Engineer: What surface of the target does the binder cover?

Analyst: The target is a pentapeptide repeat-containing protein, and the covered surface runs from one face of a helix, across short stretches of strand, to a long loop.

Engineer: Here is the target sequence: MNSILPINRPLADPSDLNALAFENVDIILYELFAAASRQGQGLIQGRAFTGCRFQGPAIILASSGVTFTDTNFGDSRGGIKNLLMRPLGDKAVGTIPMRDCQFIGCEFYGVGFTGPDEFLDQVSTLTNTPKA

And here is the starting design, a helical minibinder of 86 residues: PSKAERLLDEYLEDYGVNPEKESEIKLLNILTSFVFYAFVELGFSADEIISALEKKFGKDSKIFKQVKSFFERMKDYFIELFKYEN

Predicted complex (target, then binder):
Amino acid sequence: MNSILPINRPLADPSDLNALAFENVDIILYELFAAASRQGQGLIQGRAFTGCRFQGPAIILASSGVTFTDTNFGDSRGGIKNLLMRPLGDKAVGTIPMRDCQFIGCEFYGVGFTGPDEFLDQVSTLTNTPKA
Amino acid sequence: PSKAERLLDEYLEDYGVNPEKESEIKLLNILTSFVFYAFVELGFSADEIISALEKKFGKDSKIFKQVKSFFERMKDYFIELFKYEN
């Protein structure tokens, strides 16, 4: 799948997918998860992303300490709820779990989200439109 | 029905997904998550997963082609993830 990026910024690859801080890079989510798994980690934890663009398709499980600031969740095609997943059971299987990650000025392309009901309820009121 | 076909139906049911009524983006995210779950976490073969998706959605459907293409591109990463999860 080819990456879909804003007109104004060329592609930028991360130099180290195991870094603690990422600035102005483009990230394929399953590549990031695979890099964490090579370190023996079953989740993505303790990362700061500033001005990054994330390529799905994938579902992020946003657990504790995951925050979004000035972040565009991407094309929802009829509302943000099209990007939110609410499993009926206790377990959100098949997801990429994240904890203690900050997303500042980021964009998501083809990415779904799940997490606690409080998180999903809060996100469901947000707009996908990027701030000018 | 195969084990992979039953898993797919259970997976869709567990997320409360009706594939005839969901938006294209939501269905794509759910099905790629299913592929990851079945292949990486449960160890189903690629052929079993692709066959189940093909039977459910039809080999000429846009959604099947999108999920199959995604799986083919990401397969090496999923093989690596399988090794670390098992």

Analyst: The structures, and the verdicts on whether a change strengthens, weakens or maintains binding, are all computed rather than measured. Each mutant is compared with the parent sequence, the best design up to that point. Residues belong to the binder unless I assign them to the target.

Engineer: What does E85L do, at the end of helix 4?

Analyst: Predicted affinity rises sharply. Glutamate only grazes target F33, whereas leucine rests against target F33 and S37. A nonpolar side chain probably suits that aromatic neighbour better than a charge does. Although Y77 loses its hydrogen bond to target E31, this mutant becomes the parent sequence.

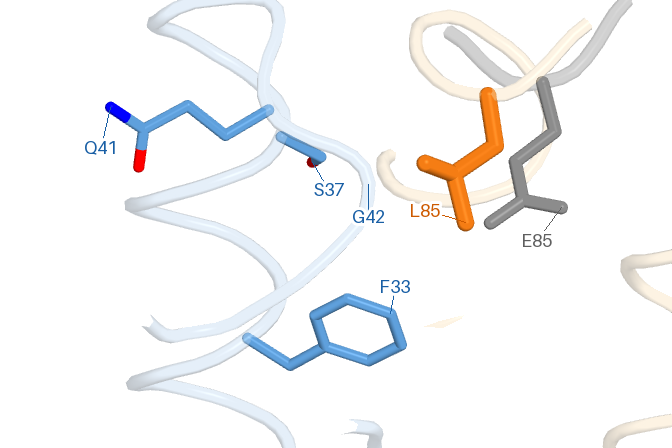
E85L beside target F33 and S37, with the old side chain gray, the new one orange and target residues blue. Throughout, dashed lines are the polar contacts of just the one model drawn; the text counts only contacts that most of the models share.

Engineer: And S33L, in helix 2?

Analyst: It is a far poorer predicted binder. Serine touches target I59 and hydrogen-bonds to the backbone of target G94. Leucine contacts both, plus target T95, but cannot form that bond. Y11 and D14 also lose their bonds to the target loop, suggesting that the bulk disturbs the fit nearby.

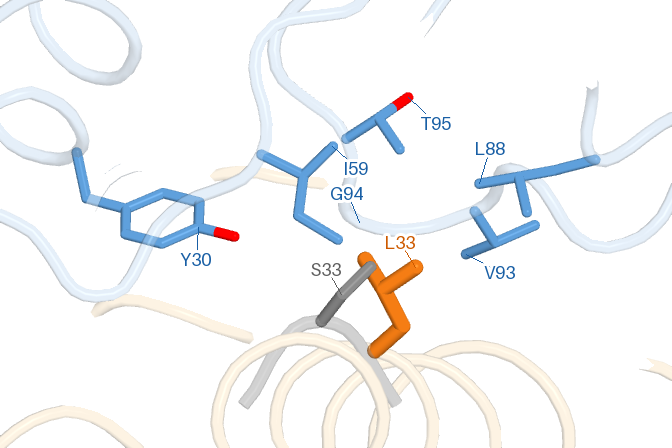
S33L with target I59, G94 and T95.

Engineer: How does Y15E fare, in helix 1?

Analyst: It is expected to reduce affinity greatly. Tyrosine lies against target M85 and P87 and hydrogen-bonds to the backbone of target V93. The mutant cannot be placed reliably, so its contacts are unknown, though a carboxylate seems an unlikely substitute on that nonpolar patch.

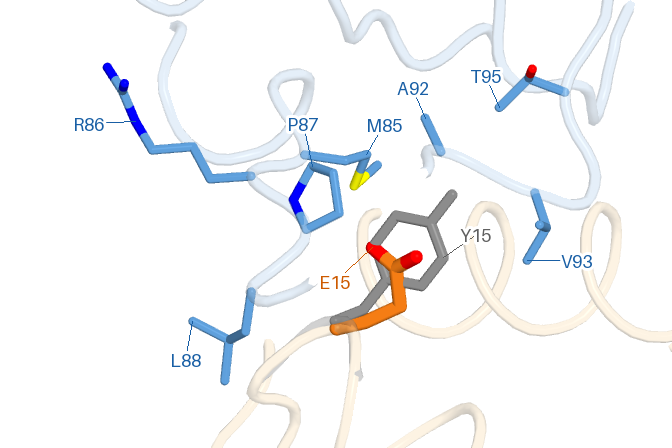
Y15E overlaid on the parent sequence's pose, near target M85, P87 and V93.

Engineer: What about S33T, back in helix 2?

Analyst: Predicted affinity falls steeply. Threonine touches target I59, G94 and T95, yet lacks serine's backbone bond despite having a hydroxyl. Its extra methyl may prevent the necessary orientation. Farther away, M74 loses contact with target I28, and L85 with target F33.

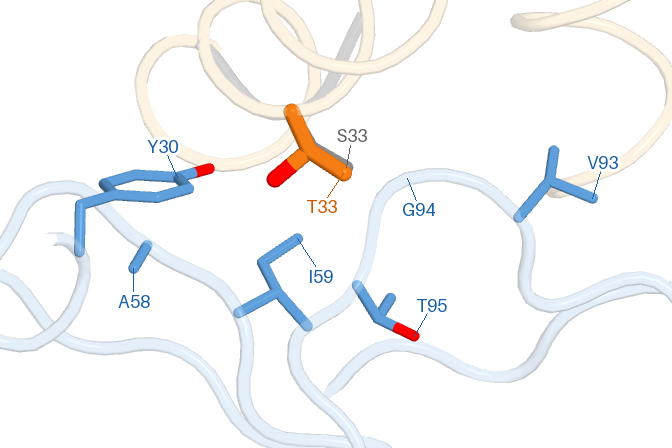
S33T among target I59, G94 and T95.

Engineer: What happens with F78T, in helix 4?

Analyst: That mutant is far inferior by the score. Phenylalanine meets the ring of target Y30, while threonine makes no lasting target contact. The salt bridge from E80 to target R38 also goes, as does L81's contact with target F33, so the large ring may help seat this helix.

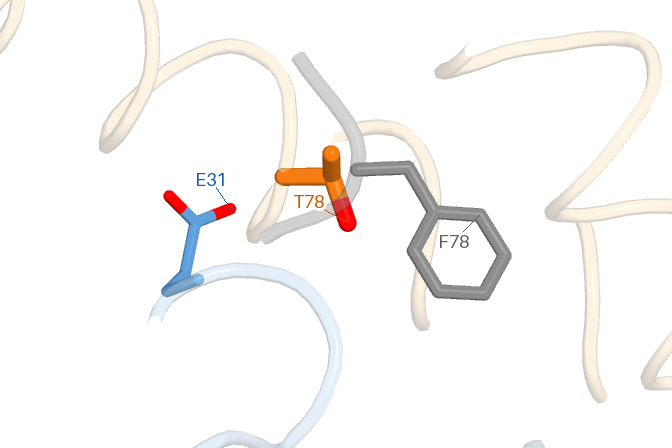
F78T near target E31, with the old binder overlaid on the new pose.

Engineer: And Y37L, in helix 2?

Analyst: Predicted affinity is lower. Tyrosine covers target V93 and G94, but leucine reaches only the valine. Glycine leaves its backbone accessible, and a flat ring probably covers it better than a branched side chain.

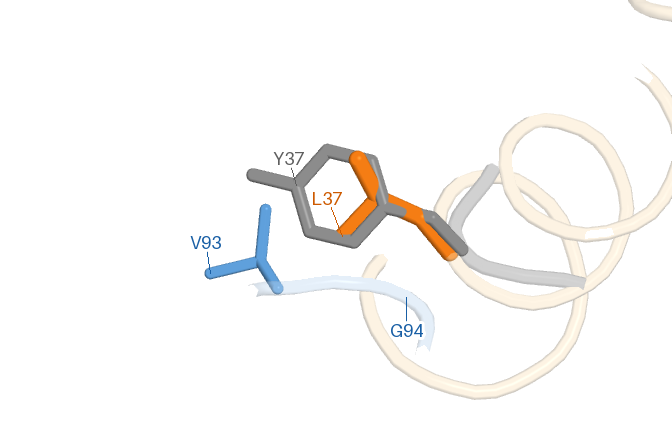
Y37L next to target V93 and G94.

Engineer: How about Y15T, in helix 1?

Analyst: It is a poorer predicted binder. Threonine touches target L88 but gives up tyrosine's contacts with target M85, P87 and V93, and D14 loses its backbone bond to target L88. New hydrogen bonds from E41 to target G94 and from Y77 to target E31 apparently cannot compensate.

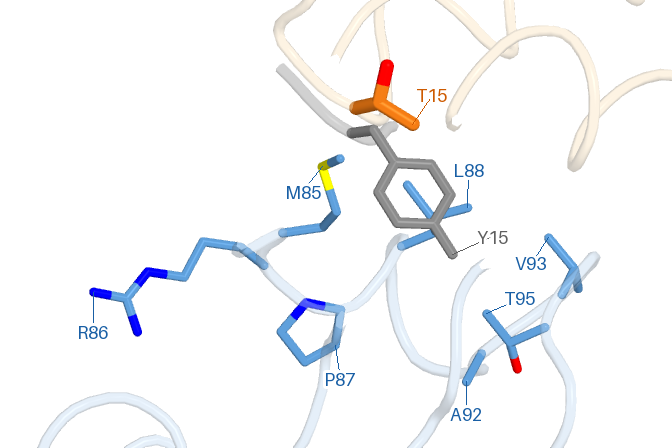
Y15T with target M85, P87, L88 and V93.

Engineer: What does K26Y do, early in helix 2?

Analyst: The change is expected to reduce affinity. Tyrosine keeps lysine's contact with target M85 and adds target N82, so the contacts leave the decline unexplained.

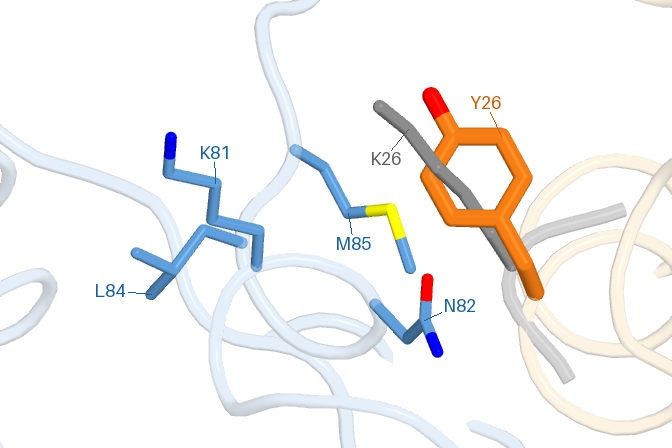
K26Y beside target N82 and M85.

Engineer: And L81M, in helix 4?

Analyst: Predicted affinity is higher. Methionine retains leucine's contacts with target F33 and A34 and extends to target S37, perhaps because its longer, flexible chain follows the helix surface better. Meanwhile N29 gains a hydrogen bond to the backbone of target A58 and leaves target M85, while M74 parts from target I28 and L85 from target F33. The benefit may therefore not be purely local. L81M joins E85L in the parent sequence.

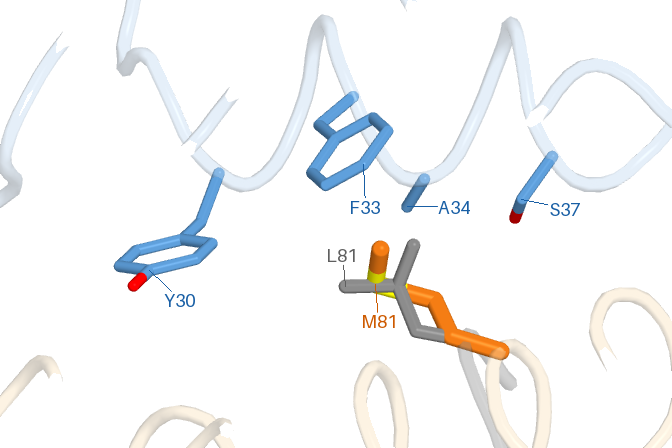
L81M alongside target F33, A34 and S37.

Engineer: What comes of F78E, in the same helix?

Analyst: Predicted affinity falls a long way. Glutamate loses the ring's contact with target Y30 and merely brushes target R38, whose salt bridge with E80 disappears. M74 also leaves target Y30. Together with the threonine mutant, this suggests that position 78 needs nonpolar bulk.

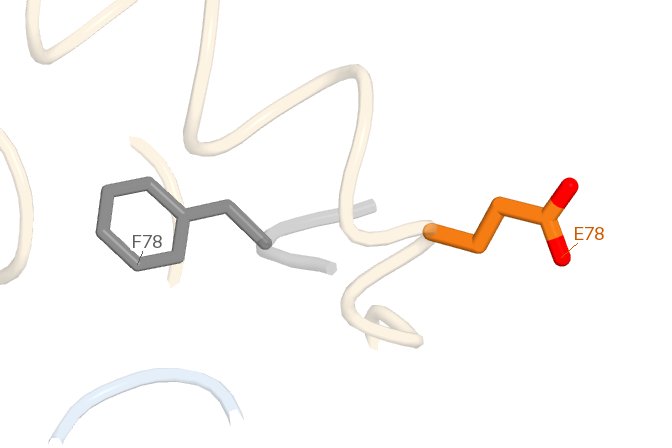
F78E with the old binder overlaid on the new pose and no target residue near enough to draw.

Engineer: How does D14Y fare, in helix 1?

Analyst: It is a better predicted binder. Aspartate offers just a backbone-to-backbone hydrogen bond with target L88. Tyrosine preserves it, lies along target P87, L88, G89, K91 and V93, and bonds to the backbone of target G89 and K91. A ring tipped with a hydroxyl plausibly suits a loop presenting both nonpolar surface and exposed peptide groups. M81 no longer reaches target S37, but the change is carried into the parent sequence.

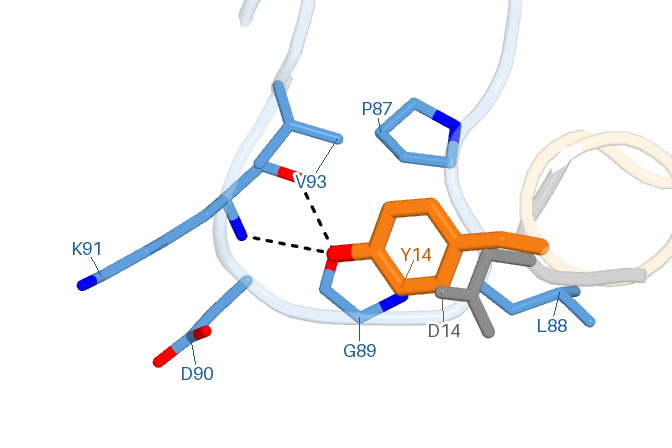
D14Y with target P87, L88, G89, K91 and V93.

Engineer: What about E24D, at the start of helix 2?

Analyst: Predicted affinity is about the same. Glutamate forms a salt bridge with target R77, which the shorter aspartate scarcely reaches. That pairing seems to contribute little, as is common when water competes for the charges. The parent sequence keeps E24.

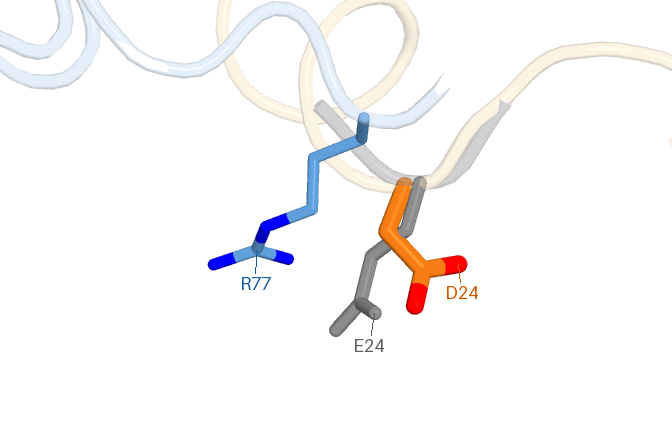
E24D near target R77.

Engineer: And S33T, now on this parent sequence?

Analyst: It is inferior by the score here too. Threonine contacts target G94 and T95 but loses serine's backbone bond and its contact with target I59. E41 also loses its bond to target G94. Every replacement points to a tight site where serine's size and hydrogen bond fit together.

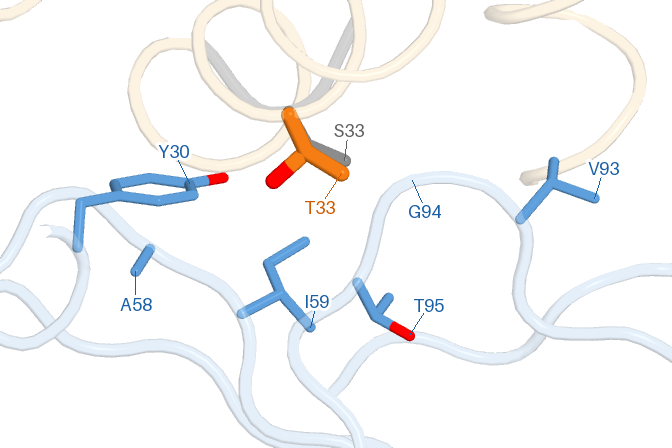
S33T in the updated parent sequence, with target I59, G94 and T95.

Engineer: What does Y84W do, in helix 4?

Analyst: It is expected to leave affinity essentially unchanged. Either ring sits against target S37 and R38, and although M81 regains target S37, the larger ring brings no evident advantage. Tyrosine stays.

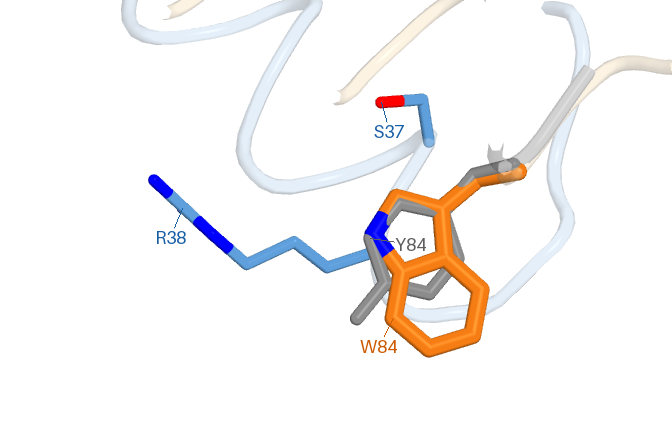
Y84W beside target S37 and R38.

Engineer: How about I30Q, in helix 2?

Analyst: Predicted affinity is much lower. Both side chains touch target M85, but in the mutant Y15 loses that methionine, Y14 leaves target V93, and Y11 loses its bond to the same valine's backbone. Isoleucine may support a nonpolar cluster that holds the tyrosines in place, a role poorly suited to a polar amide.

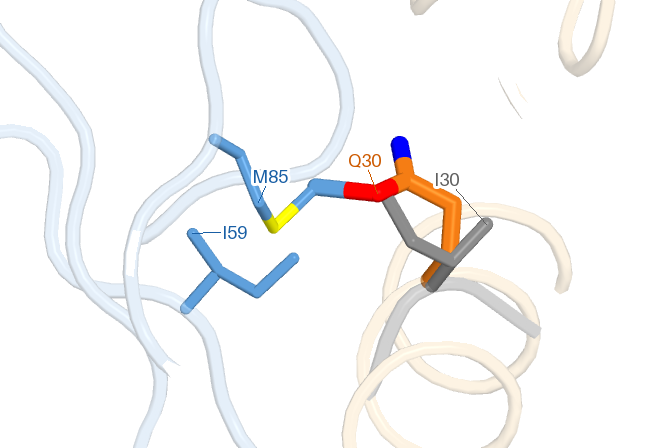
I30Q with target I59 and M85.

Engineer: And Y77K, in helix 4?

Analyst: The two designs are comparable by the score. Lysine keeps contact with target A34 but gives up tyrosine's packing and hydrogen bond with target E31, while S23 gains a bond to target N82. The lost interactions may be dispensable or simply offset. Y77 is retained.

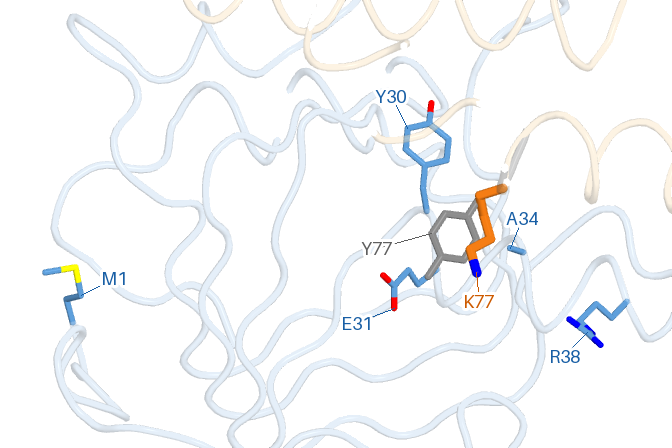
Y77K near target E31 and A34.

Engineer: What happens with E41I, in helix 2?

Analyst: Predicted affinity hardly moves. Glutamate hydrogen-bonds to the backbone of target G94, and isoleucine has no persistent target contact, so this bond appears to matter little. The change is not adopted.

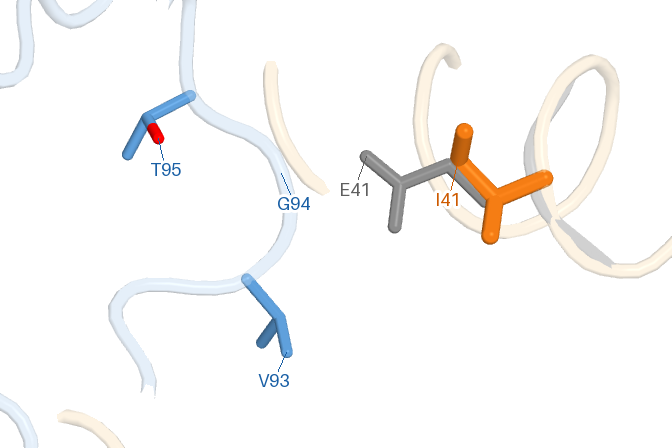
E41I with target V93, G94 and T95.

Engineer: And E41Q, at the same position?

Analyst: It is about as good a predicted binder as the parent sequence, which keeps E41. Glutamine only skims target G94, again suggesting that neither glutamate's bond nor its charge is needed.

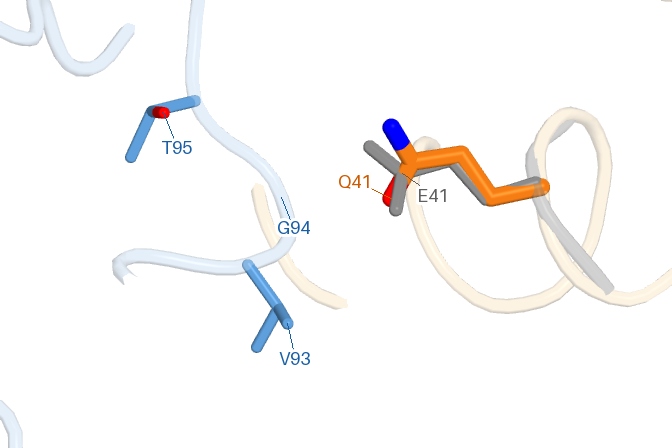
E41Q near target V93, G94 and T95.

Engineer: Which design comes out best overall?

Analyst: The one combining E85L, L81M and D14Y. Its predicted affinity is far higher than the starting design's, and its interface is modelled with confidence. Its sequence is: PSKAERLLDEYLEYYGVNPEKESEIKLLNILTSFVFYAFVELGFSADEIISALEKKFGKDSKIFKQVKSFFERMKDYFIEMFKYLN

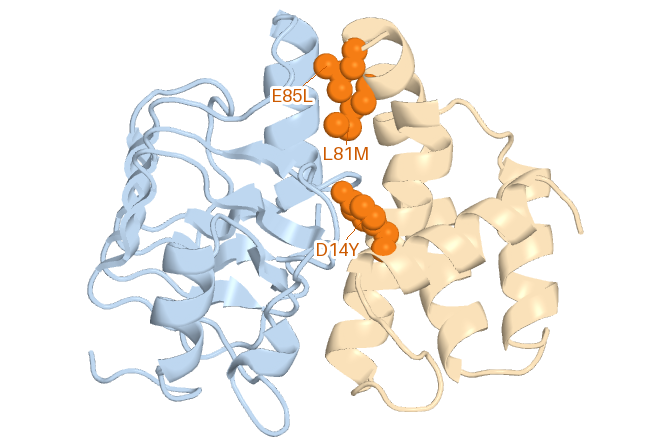
The final complex, with the target pale blue, the binder pale orange and the side chains from D14Y, L81M and E85L as orange spheres.

Engineer: So what does this target want from a binder?

Analyst: Along the target loop from M85 to G94, the predictions favor tyrosines at binder positions 14, 15 and 37. All cover the loop with their rings, and the first two also hydrogen-bond to its backbone. Nearby, they favor nonpolar isoleucine at 30 and a small serine at 33, bonded to target G94. Against the target helix they favor hydrophobic side chains: phenylalanine at 78 for target Y30, methionine at 81 for target F33 and A34, and leucine at 85 beside target S37.

The predictions argue against enlarging position 33, making 30 polar, replacing the rings at 15 or 78 with small or acidic residues, and putting leucine at 37 or tyrosine at 26. Positions 24, 41, 77 and 84 tolerate the changes examined, even where a salt bridge or hydrogen bond disappears.